# Minibinder variants against a bacterial Rrf2 family transcriptional regulator

The target was an Rrf2 family transcriptional regulator from bacteria.

Target sequence: MKMSKKCQYALKAVFELAWRNTGRPVKTHSIANAQLMSPRFTEIILNELKHGGYVESRRGNSGGYLLAKDPANLTVREVIEYIQGPISLVPEAAEGVPNAAFLGNEAFKDLWEQVNKAVCEVCDGRTFADLVQFERAVRDNAAVNYCI

Starting binder sequence: MTIAEQVADAKGDASPPEAEQLSTMLMMYHTAGFDFERHYERRLAADPGLADDPEYRRQRAQYPRERAQLRRLLARDIRRYIRQVRANKRRRGQ

Predicted starting complex, target first:
Amino acid sequence: MKMSKKCQYALKAVFELAWRNTGRPVKTHSIANAQLMSPRFTEIILNELKHGGYVESRRGNSGGYLLAKDPANLTVREVIEYIQGPISLVPEAAEGVPNAAFLGNEAFKDLWEQVNKAVCEVCDGRTFADLVQFERAVRDNAAVNYCI
Amino acid sequence: MTIAEQVADAKGDASPPEAEQLSTMLMMYHTAGFDFERHYERRLAADPGLADDPEYRRQRAQYPRERAQLRRLLARDIRRYIRQVRANKRRRGQ
């Protein structure tokens, strides 16, 4: 299974809100500009995330979106699975085989199940707070190296 | 003609970047609010107290209208972009 563009946009939107994490609503166009996404796609994604309970909206002149959960409690896996369903990396060709008579079918099935489990564990082991901390560390290290 | 048919037809006139953009717009149009009823049911099953939560009830009741509005706006955006793709092809073909 490929990571859909919709899911990529959702992860980028949640990341941006986690990055700013000011407790104040962030306007859709600010999120869109920061993550290089269309404002329309960003609004659709934020609306969908709102209905998943991952973001909240605020009305009015100072309105926008903010995270509904602490980034430290918000995993990459749960956002992916909300947007595009359970993570499944079993190749479509292997799933489409009408019977399991070919040699190696069970071995490949087990292999892809293990790969899928590993992917799920990584995504479950990463929160958006972790992603933000990693990104800040990389940027801080790059800035120090450039100045030296 | 459906939005999907309009996009498919327009792709014959589109450059590779334009065709990719059309595909993304169509994907967003089709997947907006995919399975939202099942999602609301899953939330309720995980936390039955949500049945009486005014915010949950309000959001769930509003979602179909919000989704329909966003889909209409995106359909307008798609049709506008198709016109641009065709205008761009005419410029290249002259």
């Amino acid at each position: 299974m490929k990571m859909s563009k919709k899911c990529q946009y959702a992860l980028k939107a949640v990341f941006e809100l986690a990055w700013r994490n000011t407790g104040r609503p962030v306007k859709t166009h600010s999120i869109a500009n920061a993550q290089l996404m269309s404002p329309r796609f960003t609004e659709i994604i934020l609306n969908e995330l709102k209905h998943g309970g991952y973001v909240e909206s605020r009305r009015g002149n100072s309105g926008g979106y903010l995270l509904a959960k602490d980034p430290a409690n918000l995993t990459v896996r749960e956002v992916i699975e909300y947007i595009q369903g359970p993570i499944s990396l079993v190749p479509e060709a292997a799933e489409g085989v009408p019977n399991a008579a070919f040699l190696g079918n069970e071995a490949f099935k087990d292999l892809w199940e293990q790969v899928n489990k590993a992917v799920c564990e990584v995504c479950d082991g990463r929160t958006f707070a972790d992603l933000v901390q990693f990104e800040r560390a990389v940027r801080d290290n790059a800035a120090v190296n450039y100045c030296i | 003609m459906t939005i999907a048919e309009q996009v498919a037809d327009a792709k014959g006139d589109a450059s590779p970047p334009e065709a990719e953009q059309l595909s993304t717009m169509l994907m967003m149009y089709h997947t907006a609010g995919f399975d939202f009823e099942r999602h609301y049911e899953r939330r309720l099953a995980a936390d039955p107290g949500l049945a009486d939560d005014p915010e949950y009830r309000r959001q769930r009741a509003q979602y179909p209208r919000e989704r329909a509005q966003l889909r209409r706006l995106l359909a307008r955006d798609i049709r506008r972009y198709i016109r641009q793709v065709r205008a761009n092809k005419r410029r290249r073909g002259q």

The structures and the changes in binding were all computed predictions, not laboratory measurements.

1. M28Q/A32I scored below the starting design, which remained the incumbent. On binder helix 2, M28 had nestled among target K6, F41, I44 and I45, while A32 in the following loop only grazed K6, I44 and E48. The variant could not be placed reliably on the target. A polar amide may have suited that largely hydrophobic patch poorly, or isoleucine may have crowded the loop.

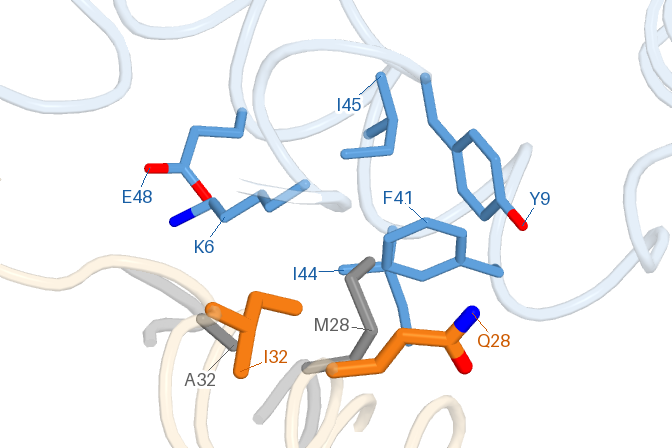
M28Q/A32I, with old side chains in gray, new ones in orange, and target K6, Y9, F41, I44, I45 and E48 in blue. Throughout, dashed lines are the polar contacts of just the one model drawn; the text counts only contacts that most of the models share.

2. R43M/D77H also scored below the incumbent. Binder R43, on helix 3, had hydrogen-bonded to the backbone of target H51, and D77, on helix 5, had formed a salt bridge with target R40. Methionine cannot supply that side-chain bond and histidine lacks the negative charge, so either loss could have mattered. No dependable model of the complex emerged.

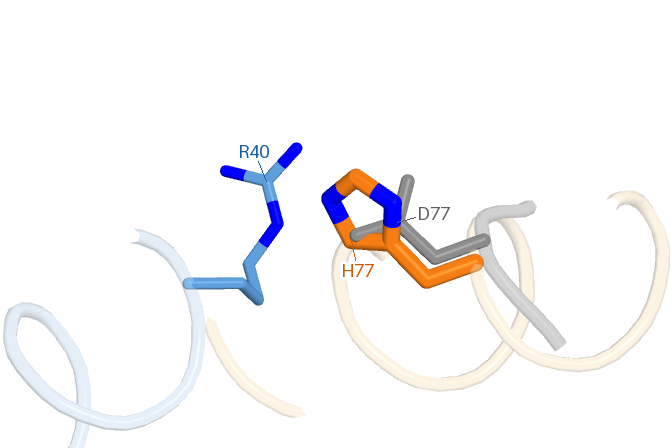
D77H beside target R40, with the variant overlaid on the earlier design's pose.

3. With E66L, the score fell below the incumbent's. From binder helix 5, E66 had paired with target K50 and hydrogen-bonded to N47 and H51. A leucine side chain can do none of this, which probably explained the drop, although the variant's binding mode was uncertain.

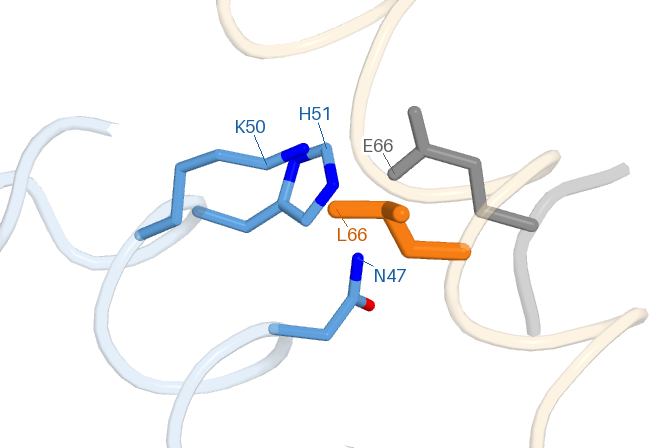
E66L superimposed on the earlier design's pose, near target N47, K50 and H51.

4. D77E scored below the incumbent. The replacement kept the charge that had paired with target R40 and added just one methylene, yet the binder no longer had a well-defined position. That suggested that the reach and orientation of the carboxylate mattered along with its charge.

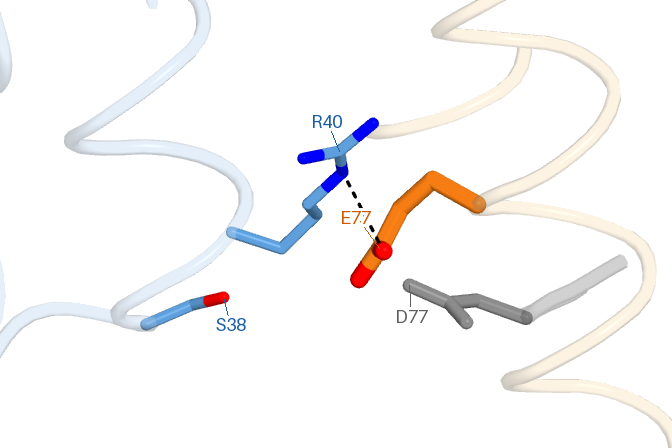
D77E with target S38 and R40.

5. Q59V scored about level with the incumbent and was not kept. Q59, on binder helix 5, had only brushed target K50 and H51. Valine rested against H51 and binder R43 picked up target G52, but binder L70 lost target I44. These small changes may have cancelled out.

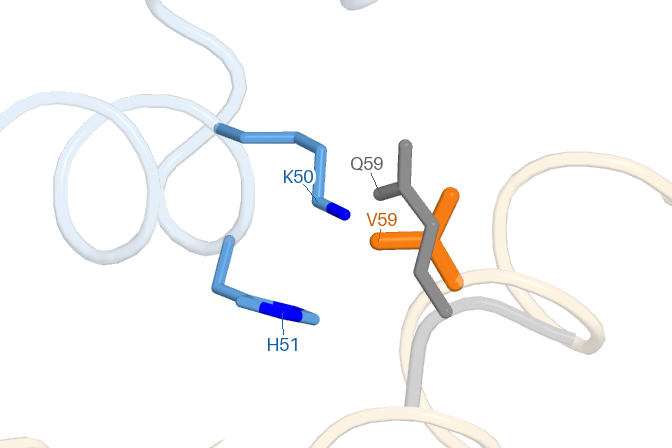
Q59V next to target K50 and H51.

6. F36A scored far above the starting design and became the incumbent. The phenylalanine, early in binder helix 3, had made no consistent contact with the target. The alanine lay against target H51, and its backbone hydrogen-bonded to target Y82. Next door, binder D35 gained a salt bridge to target K6 and contact with Y82, though it also approached the like charge of E48. Most likely the bulky ring had kept this end of the helix from settling onto the target.

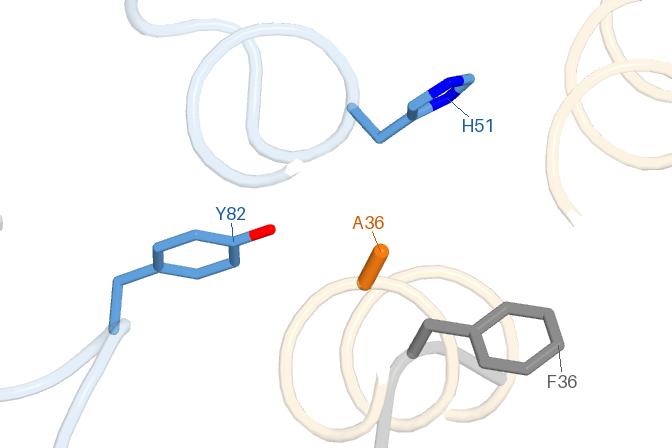
F36A with target H51 and Y82.

7. F34N/D77S scored far below the new incumbent. F34, at the start of binder helix 3, had been in only marginal contact with target E48, whereas D77 had held the salt bridge to target R40. Losing that charge pair was the more obvious suspect, but the two replacements came together and gave no trustworthy structure of the complex.

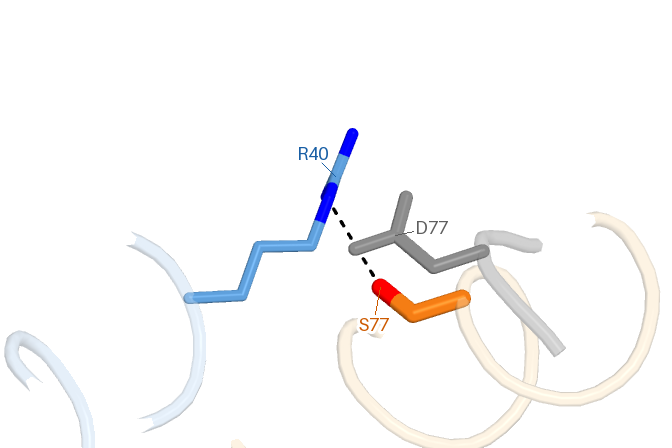
D77S beside target R40.

8. L73E left the score far below the incumbent's. The leucine, on binder helix 5, had leaned on target R40, and the glutamate formed a salt bridge with it instead. The binder shifted, however. On helix 2, T24, M25 and M27 lost their respective contacts with target K5, F41 and K6, while M27, M28 and T31 found new partners. The added charge pair apparently did not make up for the disturbed packing.

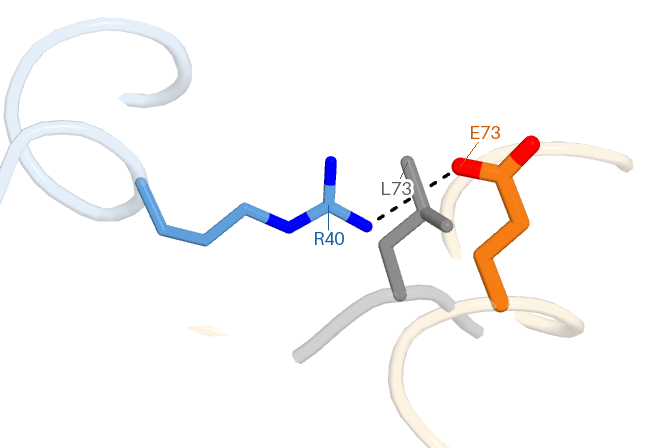
L73E and target R40.

9. Y40F/L73E likewise scored far below the incumbent. Y40, on binder helix 3, had both packed against target H51 and hydrogen-bonded to it, and phenylalanine lacks the hydroxyl for such a bond. The variant's placement was unresolved. Since L73E alone had already caused a large drop, the result said little about the hydroxyl's worth.

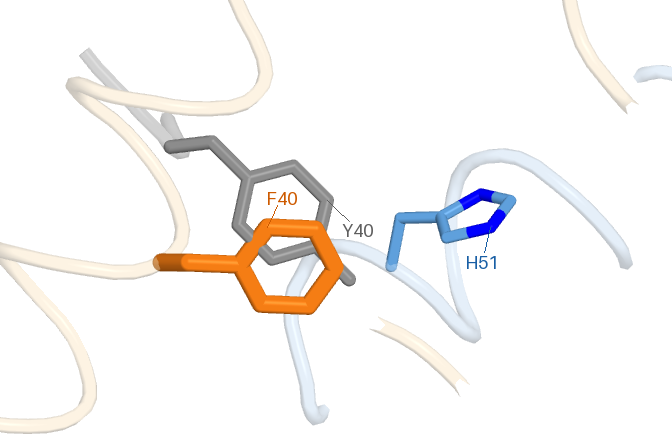
Y40F beside target H51.

10. The H39L variant scored below the incumbent. On binder helix 3, the histidine had contacted target G52 and Y82, but leucine kept only Y82. The binder moved, gaining some packing while losing the backbone hydrogen bonds from its T31 to target K6 and from its G33 to target E48. The flat, polar ring may have helped keep this stretch in register.

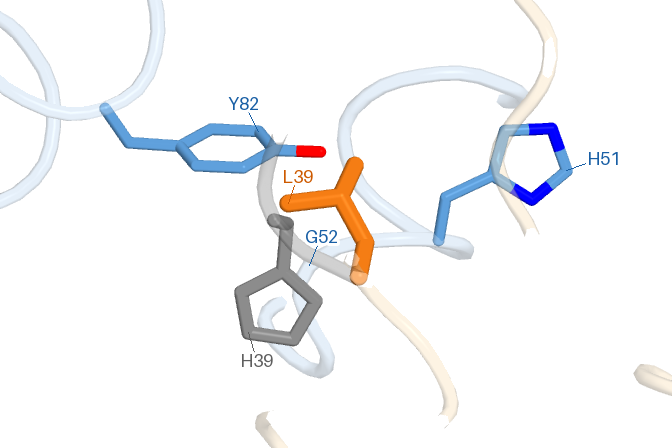
H39L with target H51, G52 and Y82.

11. A8R/L73E scored far below the incumbent. Position 8, on binder helix 1, made no lasting target contact as either residue. This time E73 hardly reached target R40, and the binder shifted again, with M25 losing target F41 and M28 losing target K6 and I45. L73E was probably enough to account for the result, and the arginine brought no evident rescue.

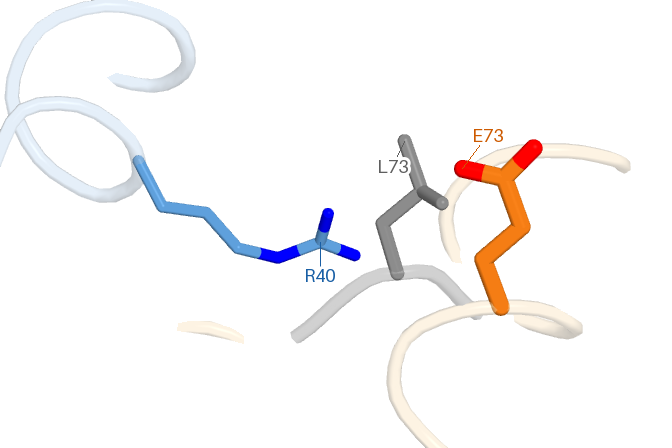
The L73E replacement of A8R/L73E, with target R40.

12. F34S/Q59K scored above the incumbent and took its place, with F36A retained. Where F34 had only skimmed target E48, S34 made a backbone hydrogen bond to it, as did binder D35 and A36. Binder R38 also bonded to the backbone of target I83. Position 59 stayed at the fringe of target H51. The first turn of a helix has free backbone NH groups that suit a carboxylate, so closer seating of helix 3 on E48 was a plausible explanation, though neither replacement was tested alone.

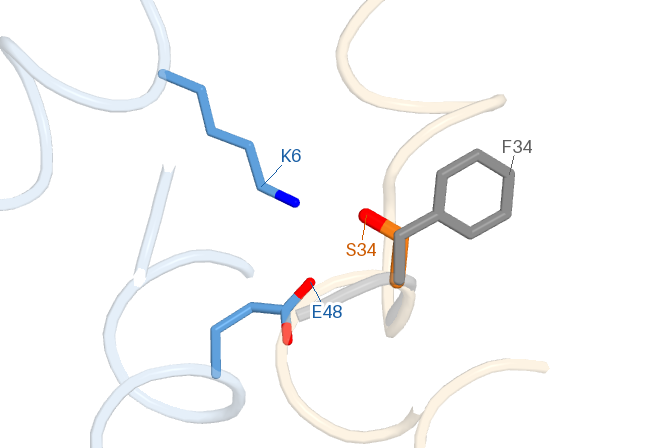
F34S near target K6 and E48.

13. D35A/R67F lifted the score above the incumbent's, and both replacements were carried forward. Binder D35 had formed a salt bridge with target K6 but sat close to the negative charge of target E48. Alanine gave up both interactions while keeping the backbone bond to E48 and the packing against target Y82 and I83, and binder S34 now hydrogen-bonded to K6. On helix 5, R67 had lacked a stable partner, whereas F67 lay across target N47, E48 and H51. Relief of repulsion, the new aromatic packing, or both could have produced the gain.

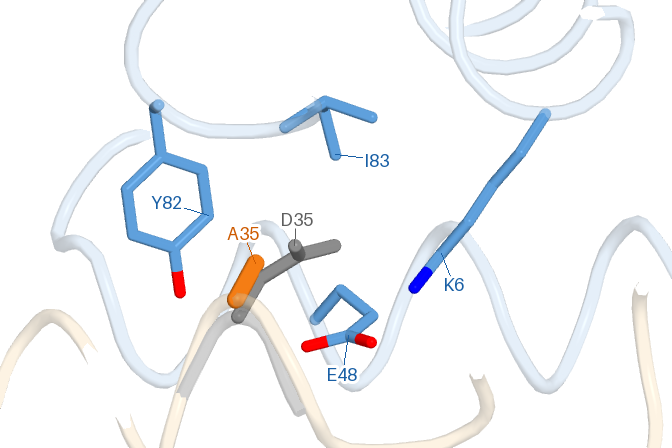
D35A among target K6, E48, Y82 and I83.

14. A35Y/H39D scored below this new incumbent. The tyrosine added packing against target K6 and E48, and the hydrogen bond from binder S34 to K6 gave way to one from T31. At binder position 39, aspartate kept target Y82 but lost the histidine's contact with G52 and its bond to the H51 backbone. The loss of G52 echoed H39L, although crowding by the tyrosine could also have contributed.

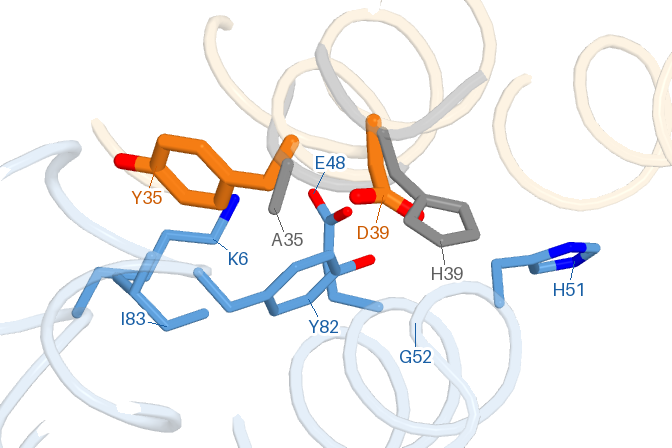
A35Y/H39D with target K6, E48, H51, G52, Y82 and I83.

15. S34D scored on a par with the incumbent, which stayed in place. The aspartate lost the serine's hydrogen bond to target K6 but preserved the backbone bond to target E48. The side-chain bond therefore seemed dispensable.

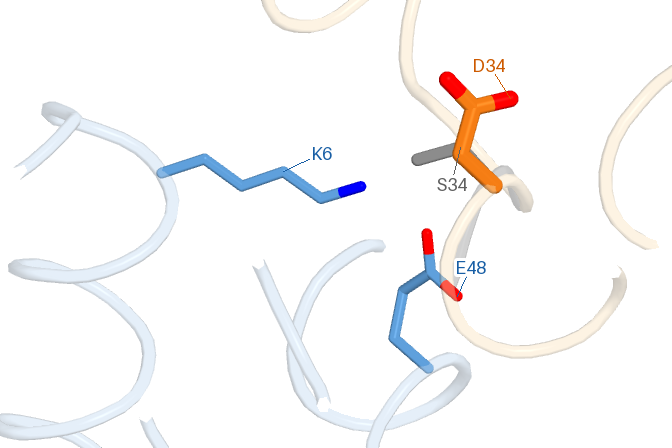
S34D beside target K6 and E48.

16. S34Y also left the score essentially unchanged and was not adopted. Again the backbone bond to target E48 survived and the bond to target K6 disappeared, this time along with the packing of binder T31 against K6. Position 34 evidently tolerated a large ring here, which cautioned against crediting the earlier F34S/Q59K gain simply to a smaller side chain.

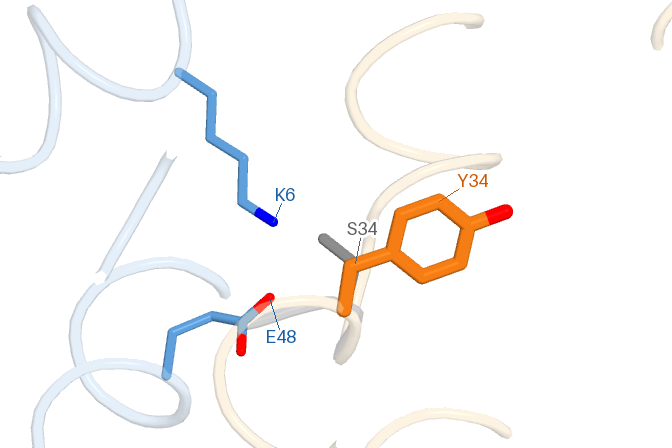
S34Y beside target K6 and E48.

17. R38E/D77M scored far below the incumbent. On binder helix 3, R38 had donated hydrogen bonds to the backbone of target Y82 and I83, near the end of a target helix, where exposed carbonyls generally favor a positive group. Glutamate reversed that charge, and methionine removed the charge that had paired with target R40. No convincing bound arrangement was found, and the loss could not be apportioned between the two.

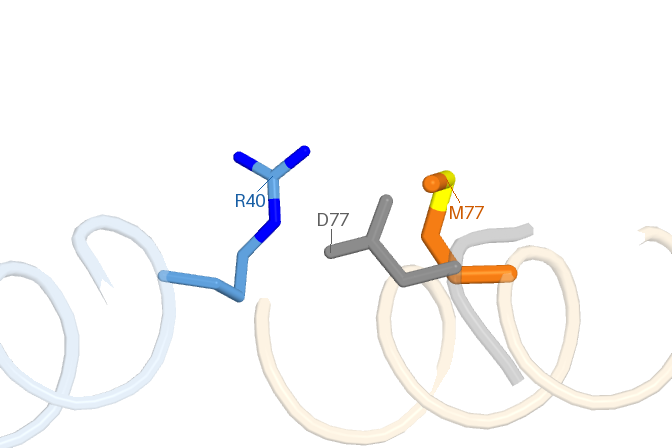
D77M near target R40, with the variant overlaid on the earlier design's pose.

18. E20A/Y63R scored about the same as the incumbent and was not kept. Alanine removed the salt bridge from binder helix 2 to target K5. On helix 5, arginine made only glancing contact with target H51, where the tyrosine had packed, and binder H39 lost its bond to the H51 backbone. The contacts did not explain why these losses cost so little.

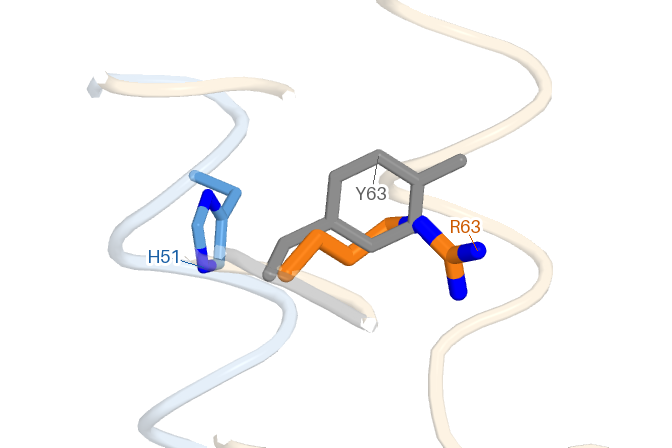
Y63R next to target H51.

The best design overall was variant 13, which carried F34S/D35A/F36A/Q59K/R67F relative to the start. It scored far above the starting design, and its interface was predicted with confidence.

Final binder sequence: MTIAEQVADAKGDASPPEAEQLSTMLMMYHTAGSAAERHYERRLAADPGLADDPEYRRKRAQYPREFAQLRRLLARDIRRYIRQVRANKRRRGQ

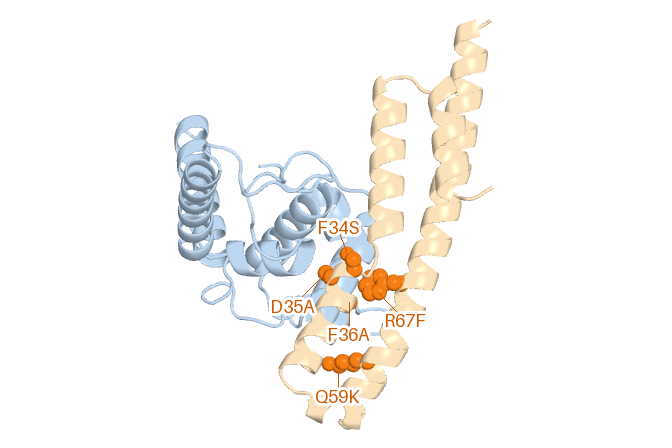
The final complex, with the target in pale blue, the binder in pale orange, and side chains that differ from the start as orange spheres.

The predictions favored a binder that seated the start of helix 3 closely against target E48, H51, Y82 and I83, with the backbone of binder residues 33 to 36 hydrogen-bonding to E48. Alanine in place of phenylalanine at 36 gave the clearest gain in predicted binding. Alanine at 35 was favored together with phenylalanine at 67, while position 34 accepted serine, aspartate or tyrosine about equally.

Around that center, the favored designs kept hydrophobic M28 against target F41, I44 and I45, H39 against target G52 and Y82, and acidic E66 beside target K50 and H51. They also kept R38 and Y40 as hydrogen-bonding side chains, although these two, like M28, were only changed in pairs. Target R40 was best served by leucine at binder position 73 and aspartate at 77. The side chains at 20, 59 and 63 appeared more forgiving.

The predictions argued against a bulky ring at 36, glutamate at 73, leucine at 39 or 66, and even the conservative glutamate at 77. On the whole they favored a well-seated backbone and undisturbed packing over an extra salt bridge.